# Recognition of a WYL domain-containing protein by a nanobody

The target, a WYL domain-containing protein from Sphingomonadaceae (possibly a single domain of it): MLFPMSEPRKILSLQPSTKTPEEREAEALALLTLAIGRKQCVRWTYNEVDMEAAPQAVYLKKESLYCDAVVTHRNGVKSKELKLGSFRLSGLKGIKLSENGSELWPDIQLSDGRYGVIIAAWGQT

The starting nanobody: QVQLVESGGGSVQAGGSLRLSCAASGKLGGVMNLGWFRQAPGKEREGVAALQPVLGRTYYADSVKGRFTVSLDNAKNTVYLQMNSLKPEDTALYYCAAAKRYLYRPLDPEKYNYWGQGTQVTVSA

Co-folded model of the target and the binder:
């Protein structure tokens, strides 16, 4: 039986009873990659702030995984000014898909060297 | 904390096939890389095939492309290496390995943390 490579949510174990940083990072990687491909926003908690964000790129830099995203809401309050932020995946807690669609950040420069190795990005393979 | 046990090695004539299995157990949450490696006498350990289950990606050394297939059975937590059209040059001790952190180069053995004991494959002319 071939492994269904089109199912990115499958991992060796889906049953973490207490999550390690590596398990949080793996869950975030899977969900952010899915959200970028579906053009969906995500929700997460970062530094005790509940955020809704439009993910733009997931990348590896200096052996750490990051997501560049535009935070659209903080603790349920719409952001007054949108900007692109960078978030280490290991610091994202409680990540979930949002029902809301995401939009491309028009000024993102994916060829910029700051991105290191891109894993997933809006509009790219 | 990740245990890997290989099986399925043996002797076969050139042109033959073997299927290696690697049963994984223990704390598998967060494992992002699973790989097959081999070492022939007097040579350095080299990557043969790898998969990244969270991203659904597979990787093969050039010397085995089109002949070997790596796959994962999530229900059994077992990684397989199907080896077809075997050549005497494929003779080696084959190892299964795992790593929890995302790897940019999944065929690089130096980045893997968990290793099986190995299973011998011998291909006679």
């Amino acid at each position: 039986m071939l492994f269904p490579m089109s199912e990115p949510r499958k991992i060796l174990s889906l049953q973490p009873s207490t999550k390690t940083p590596e398990e949080r990072e793996a869950e975030a990687l899977a969900l952010l990659t899915l959200a970028i491909g579906r053009k969906q926003c995500v929700r997460w908690t970062y530094n005790e702030v509940d955020m809704e964000a439009a993910p733009q790129a997931v990348y590896l830099k200096k052996e750490s995984l990051y997501c560049d995203a535009v935070v659209t809401h903080r603790n349920g309050v719409k952001s007054k000014e949108l900007k692109l932020g960078s978030f280490r995946l290991s610091g994202l807690k409680g990540i979930k898909l949002s029902e809301n669609g995401s939009e491309l950040w028009p000024d993102i420069q994916l060829s910029d060297g700051r991105y290191g190795v891109i894993i997933a990005a809006w509009g790219q393979t | 904390q990740v245990q890997l046990v290989e099986s399925g090695g043996g002797s076969v004539q050139a042109g033959g096939s073997l299927r290696l299995s690697c049963a994984a157990s223990g704390k598998l949450g967060g494992v992002m890389n699973l790989g097959w490696f081999r070492q022939a006498p007097g040579k350095e350990r080299e990557g043969v095939a790898a998969l990244q289950p969270v991203l659904g990606r597979t990787y093969y050394a050039d010397s085995v492309k089109g002949r070997f297939t790596v796959s994962l059975d999530n229900a059994k937590n077992t990684v397989y290496l199907q080896m077809n059209s075997l050549k005497p040059e494929d003779t080696a001790l084959y190892y299964c390995a795992a790593a929890k952190r995302y790897l940019y180069r999944p065929l690089d053995p130096e980045k893997y943390n968990y290793w099986g004991q190995g299973t011998q494959v011998t291909v006679s002319a």

The site comprised a target helix bearing Glu23, Ala26, Leu29 and Ala30, strands bearing Leu65, Val117 and Ile119, and a loop bearing Glu63. Of the nanobody's three binding loops, CDR1 and CDR2 met the helix, while CDR2 and CDR3 reached the strands. Residues are numbered sequentially along each chain, not by an antibody scheme.

All structures and binding effects here came from computation rather than experiment. Each variant was made from, and compared with, the best design so far, called the parent.

## CDR3 at the strands and CDR1 at the helix

Y102F, in CDR3, was predicted to be helpful. The binder's Tyr102 had rested against target Leu65 and Ile119, and phenylalanine kept both while adding Leu29. Shedding the hydroxyl probably suited these aliphatic side chains, which offer it no hydrogen bond. This variant became the parent.

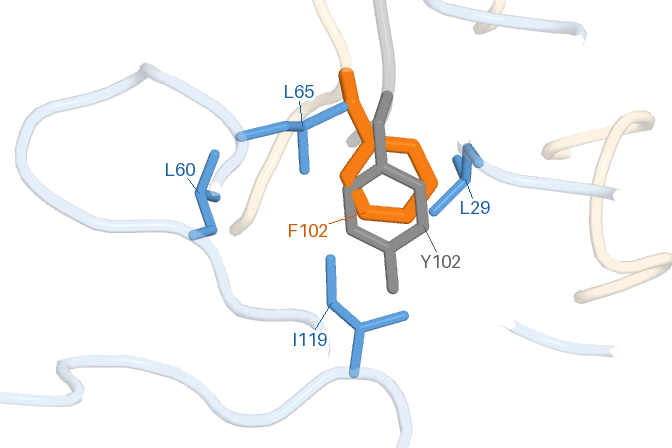
Y102F, with the old side chain in gray, the new one in orange, and target Leu29, Leu60, Leu65 and Ile119 in blue. Dashes in these pictures mark polar contacts in a single prediction; the discussion ignores those that don't recur across predictions.

G30Y, in CDR1, left predicted binding about the same. Glycine had grazed target Glu22 and Glu23, whereas tyrosine lay against Glu23 and Ala26 in a shifted pose. The fuller contact brought no evident benefit, and the parent stayed.

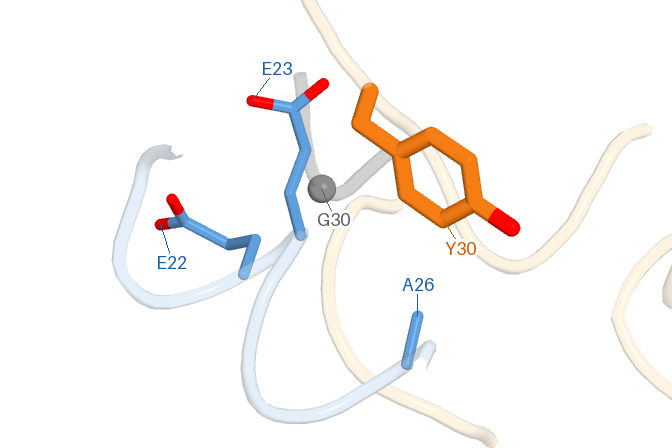
G30Y beside target Glu22, Glu23 and Ala26.

With V31P in CDR1 and R101P in CDR3, predicted affinity decreased sharply. The binder's Val31 had brushed target Leu14, and its Arg101 had hydrogen-bonded to the backbone of target Glu63. The variant could not be placed reliably and was dropped. Proline cannot donate that bond, and its rigidity may have distorted either loop.

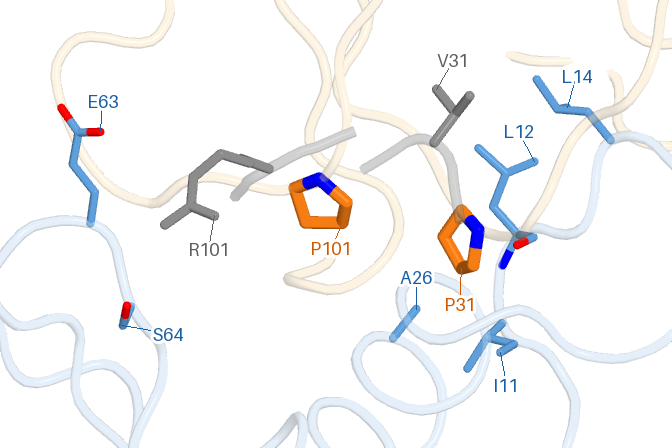
V31P and R101P overlaid on the parent's pose, near target Leu12, Leu14 and Glu63.

G30S and F102N together made the modelled interaction much weaker. No dependable binding mode emerged, and neither swap was kept. Polar asparagine was probably a poor replacement for the ring among target Leu29, Leu65 and Ile119, although the serine in CDR1 may have contributed.

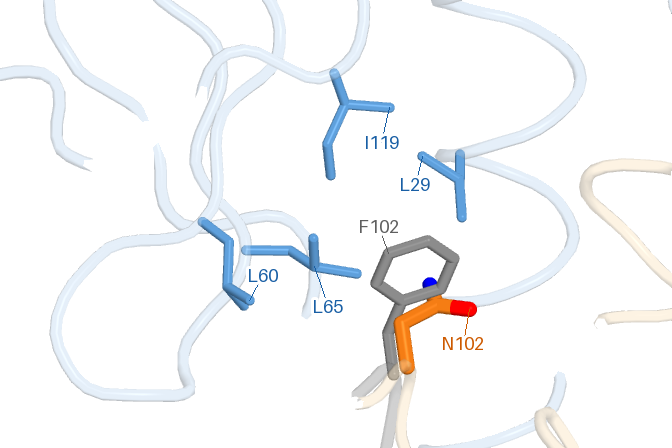
F102N overlaid on the parent's pose, among target Leu29, Leu60, Leu65 and Ile119.

## The target loop around Glu63

G56S in CDR2 with R101K in CDR3 was predicted to be harmless but no improvement, so the parent remained. Neither residue at binder position 56 touched the target consistently. The pose shifted, and lysine only skimmed target Glu63, where arginine had bonded to the backbone. That bond appeared dispensable here.

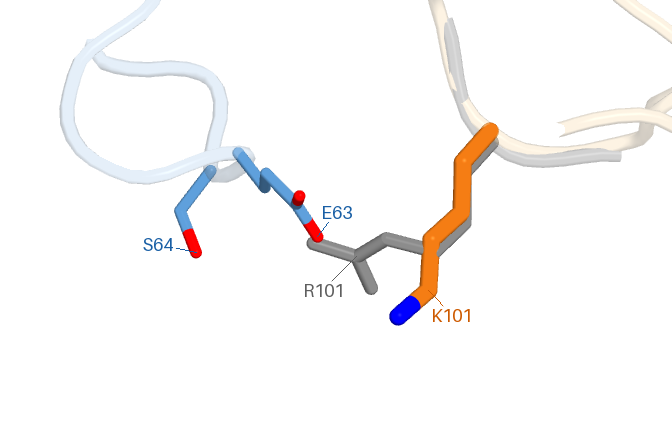
R101K beside target Glu63 and Ser64.

Predicted binding was weaker with K111G, in CDR3, which was not adopted. The binder's Lys111 had formed a salt bridge with target Glu63; glycine made no lasting contact, and the pose moved. Losing the charge pair was the likeliest cause, though glycine may also have loosened the loop.

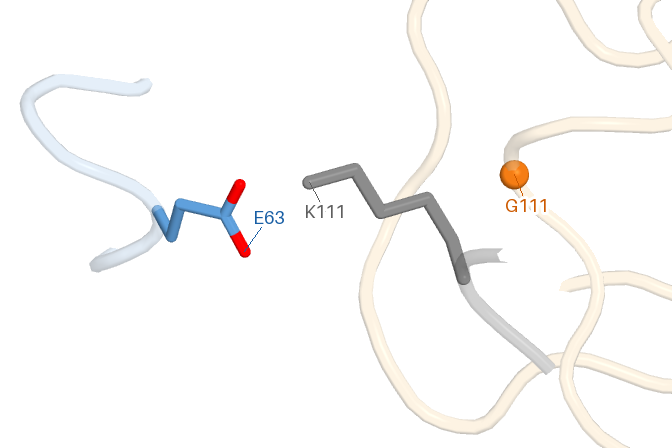
K111G opposite target Glu63.

## The helix face from Glu23 to Ala30

G29S in CDR1 and V54Y in CDR2 increased predicted affinity. Glycine had scarcely reached target Glu23, but serine lay against it and formed a hydrogen bond. Valine had touched target Leu29 and Ala30, while tyrosine covered Ala26, Glu27 and Ala30, where the small alanines plausibly left room for a flat ring. The pose shifted, and binder Met32 gained contact with target Leu29. Both swaps entered the parent, their separate contributions unknown.

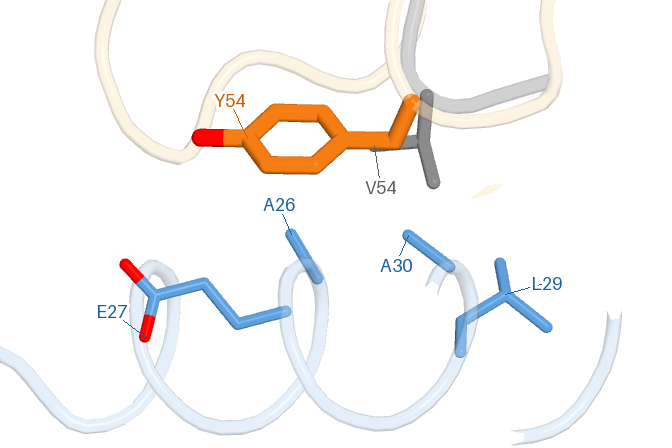
V54Y against target Ala26, Glu27, Leu29 and Ala30.

The pair G30F and Y54F was predicted to be very harmful and was discarded. It put a bulky ring where glycine had grazed target Glu22, Glu23 and Ala26, and removed the hydroxyl from binder Tyr54. Without a trustworthy pose, crowding could not be distinguished from a need for that hydroxyl.

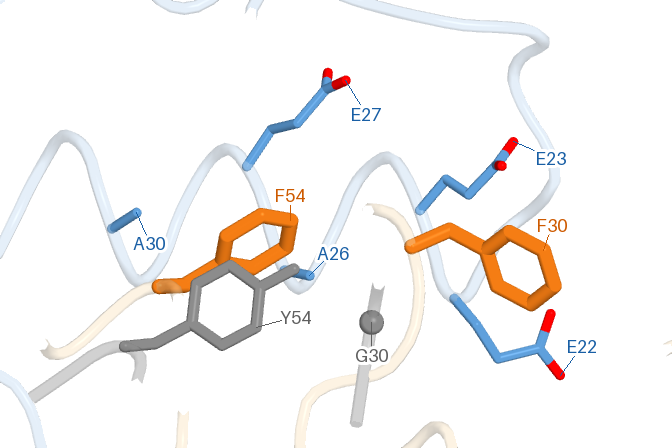
G30F and Y54F along target Glu22, Glu23, Ala26, Glu27 and Ala30.

Y54R alone made predicted binding far weaker, and tyrosine stayed. Arginine might in principle have paired with target Glu27, yet no convincing complex formed. A flexible, charged chain was probably a poor cover for target Ala26 and Ala30.

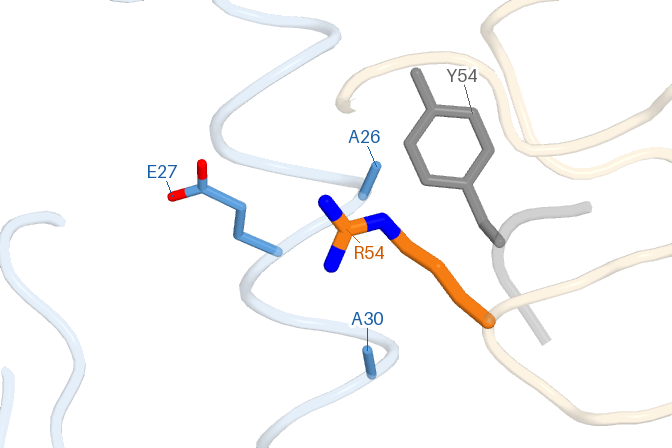
Y54R beside target Ala26, Glu27 and Ala30.

The modelled interaction got weaker with G30A, so glycine was retained. Alanine still brushed target Glu22 and Glu23 but no longer Ala26, and binder Ser29 lost its close fit against target Glu23. Because tyrosine had been tolerated here in an earlier parent, a disturbance of the newly acquired serine seemed likelier than a simple size limit.

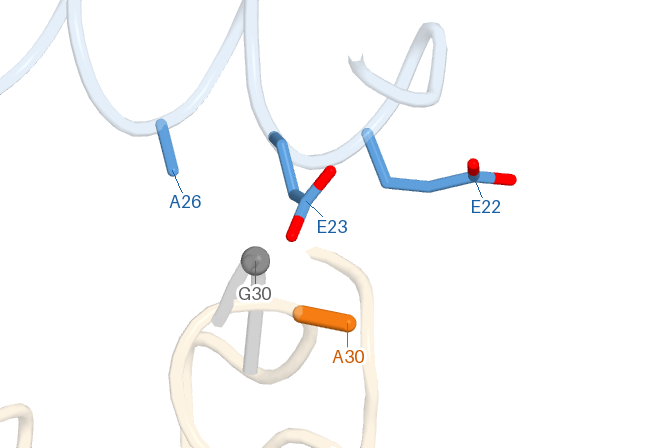
G30A near target Glu22, Glu23 and Ala26.

## CDR2 between helix and strand

Y54E with L55F decreased predicted affinity greatly and was set aside. The binder's Leu55 had nestled against target Leu29 and Thr33, next to the tyrosine's patch, but the variant's position was uncertain. Glutamate may have been repelled by target Glu27, or phenylalanine may have been too large for leucine's place.

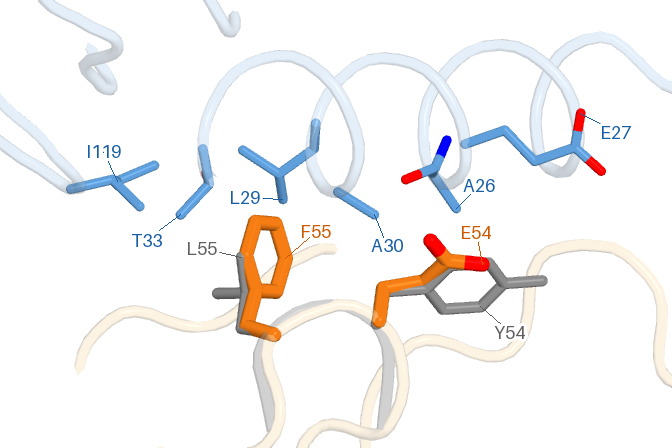
Y54E and L55F overlaid on the parent's pose, near target Ala26, Glu27, Leu29, Ala30 and Thr33.

Combining R57M in CDR2 with R101Y was predicted to be severely harmful, and the parent stood. The binder's Arg57 had hydrogen-bonded to the backbone of target Ile119, whereas its Arg101 had no stable contact in this parent. That cast suspicion on methionine, whose side chain cannot donate such a bond, but the variant gave no reliable pose and neither swap was tried alone.

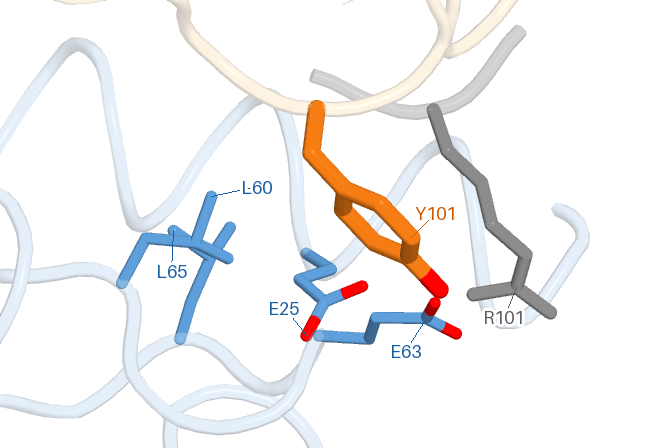
R101Y near target Glu25, Leu60, Glu63 and Leu65.

## The nonpolar surface around target Leu29 and Val117

With M32L in CDR1 and Y104H in CDR3, the modelled interaction got stronger, and both swaps were carried forward. Methionine had touched target Glu25, Ala26, Leu29 and Leu65; leucine kept only Ala26 and Leu29. Histidine lay against target Val117, as tyrosine had. The contacts did not explain the gain, which could have come from either swap.

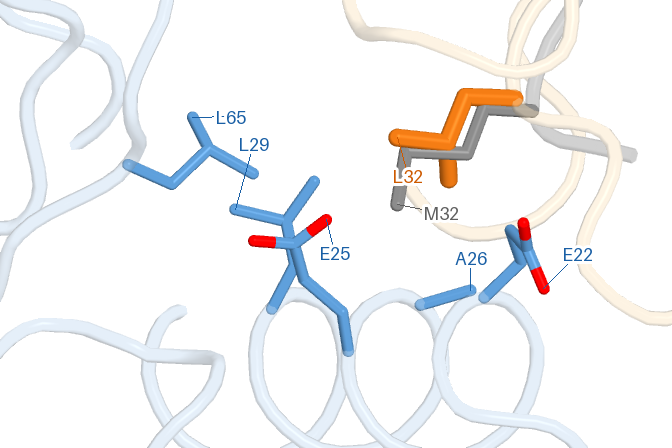
M32L among target Glu25, Ala26, Leu29 and Leu65.

Predicted binding was much weaker for L32V with Y54F, and neither was kept. Both original residues had met target Ala26, and the variant found no secure placement. Shorter valine may have fallen short of target Ala26 and Leu29. Y54F had again accompanied a large loss, but again alongside another swap.

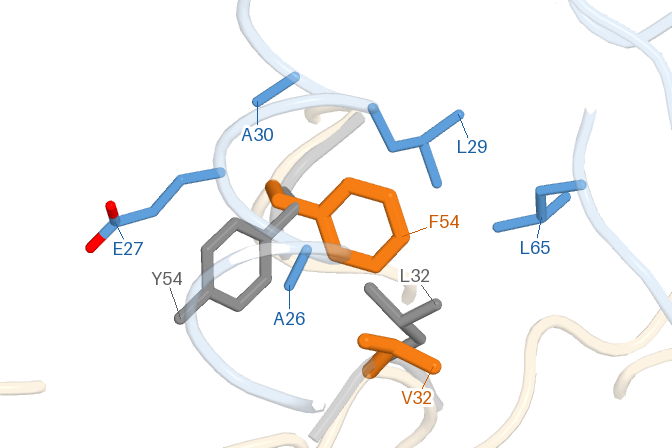
L32V and Y54F overlaid on the parent's pose, near target Ala26, Glu27, Leu29 and Ala30.

L32P with F102S caused a steep decrease in predicted affinity and was rejected. The binder's Leu32 had contacted the helix, and its Phe102 had by then settled against target Leu60, Leu65 and Ile119. No credible pose remained, perhaps because proline bent CDR1 or because small, polar serine left the strands uncovered.

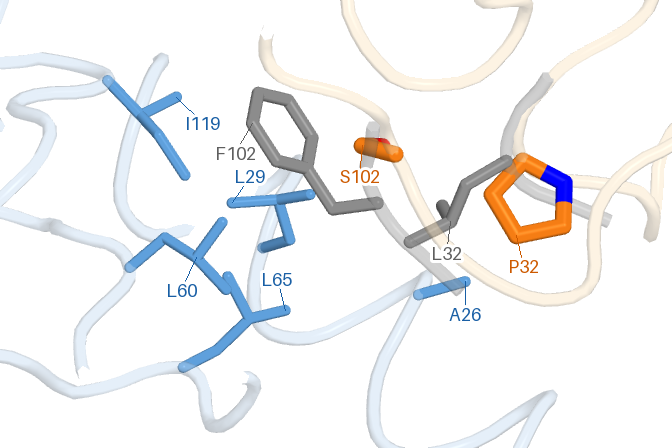
L32P and F102S overlaid on the parent's pose, near target Ala26, Leu29, Leu60, Leu65 and Ile119.

## CDR1 and CDR2 along the helix

S29T with Y54L was predicted to be highly harmful, leaving the parent in place. The model could not position this variant with confidence. Threonine retained a hydroxyl, but its extra methyl may have hindered bonding to target Glu23, while leucine lacked the flat ring that had spanned target Ala26 to Ala30.

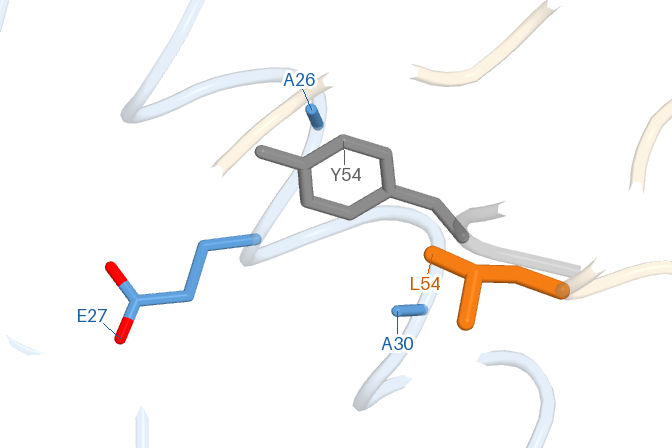
Y54L beside target Ala26, Glu27 and Ala30.

S29G and L55Y made the modelled interaction far weaker and were dropped. Glycine removed the hydroxyl that had bonded to target Glu23, and tyrosine replaced a leucine fitted against target Leu29, Thr33 and Ile119. Earlier parents had held a pose with glycine there, so the lack of a clear one pointed tentatively to the bulkier tyrosine.

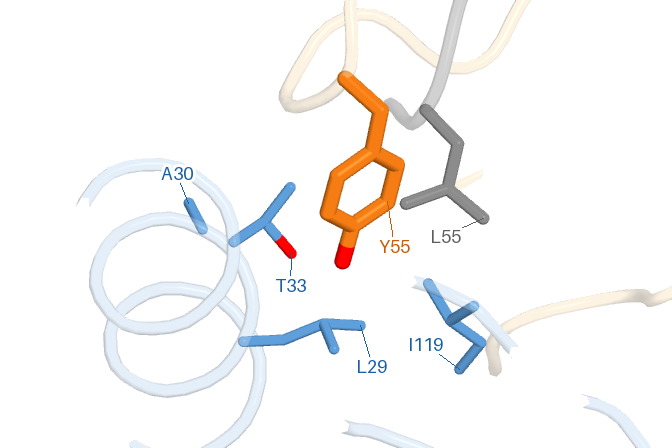
L55Y among target Leu29, Ala30, Thr33 and Ile119.

With Y54K, predicted binding was much weaker, and the parent was unchanged. The ring's contacts with target Ala26, Glu27 and Ala30 gave way to no reliable arrangement. As with arginine, a positive charge near the glutamate apparently could not replace a nonpolar surface over the alanines.

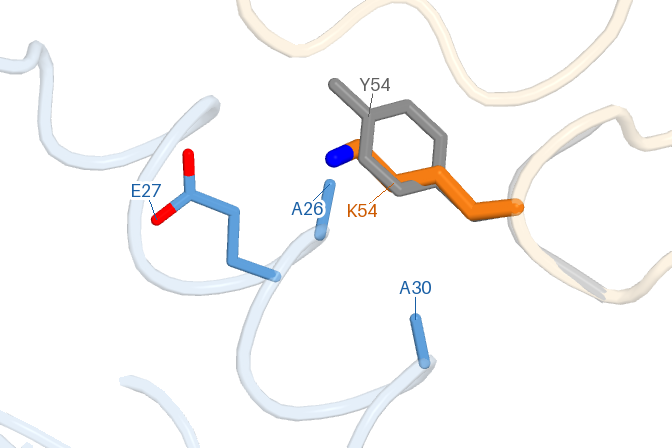
Y54K overlaid on the parent's pose, near target Ala26, Glu27 and Ala30.

## The whole interface

The best design carried G29S, M32L, V54Y, Y102F and Y104H: QVQLVESGGGSVQAGGSLRLSCAASGKLSGVLNLGWFRQAPGKEREGVAALQPYLGRTYYADSVKGRFTVSLDNAKNTVYLQMNSLKPEDTALYYCAAAKRFLHRPLDPEKYNYWGQGTQVTVSA

Its predicted binding was far stronger than the starting nanobody's, and its interface was modelled with moderate confidence.

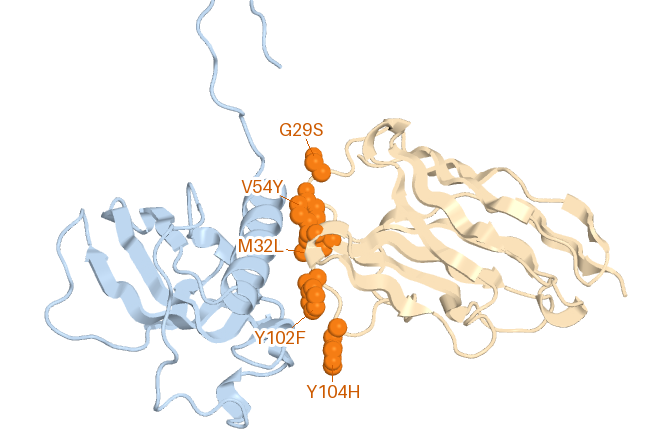
The final complex, with the target pale blue, the binder pale orange and side chains that differ from the start as orange spheres.

The predictions favored a closely fitted, largely nonpolar center. On the helix, this meant binder Tyr54 over target Ala26, Glu27 and Ala30, with binder leucines at 32 and 55 around target Leu29. On the strands, it meant binder Phe102 against target Leu60, Leu65 and Ile119, and a ring such as histidine at binder position 104 against target Val117.

Around that center, they favored hydrogen-bond donors and positive charges: binder Lys27 and Ser29 for target Glu23, binder Arg57 for the backbone of target Ile119, and binder Arg101 and Lys111 for target Glu63. Lysine appeared acceptable at 101, and the salt bridge from Lys27 was never probed.

Single swaps argued against a positive charge at binder position 54, glycine at 111, and alanine at 30 beside Ser29. With less certainty, paired swaps argued against prolines at 31, 32 or 101, valine at 32, other replacements for Tyr54, aromatic rings at 55, methionine at 57 and small polar residues at 102.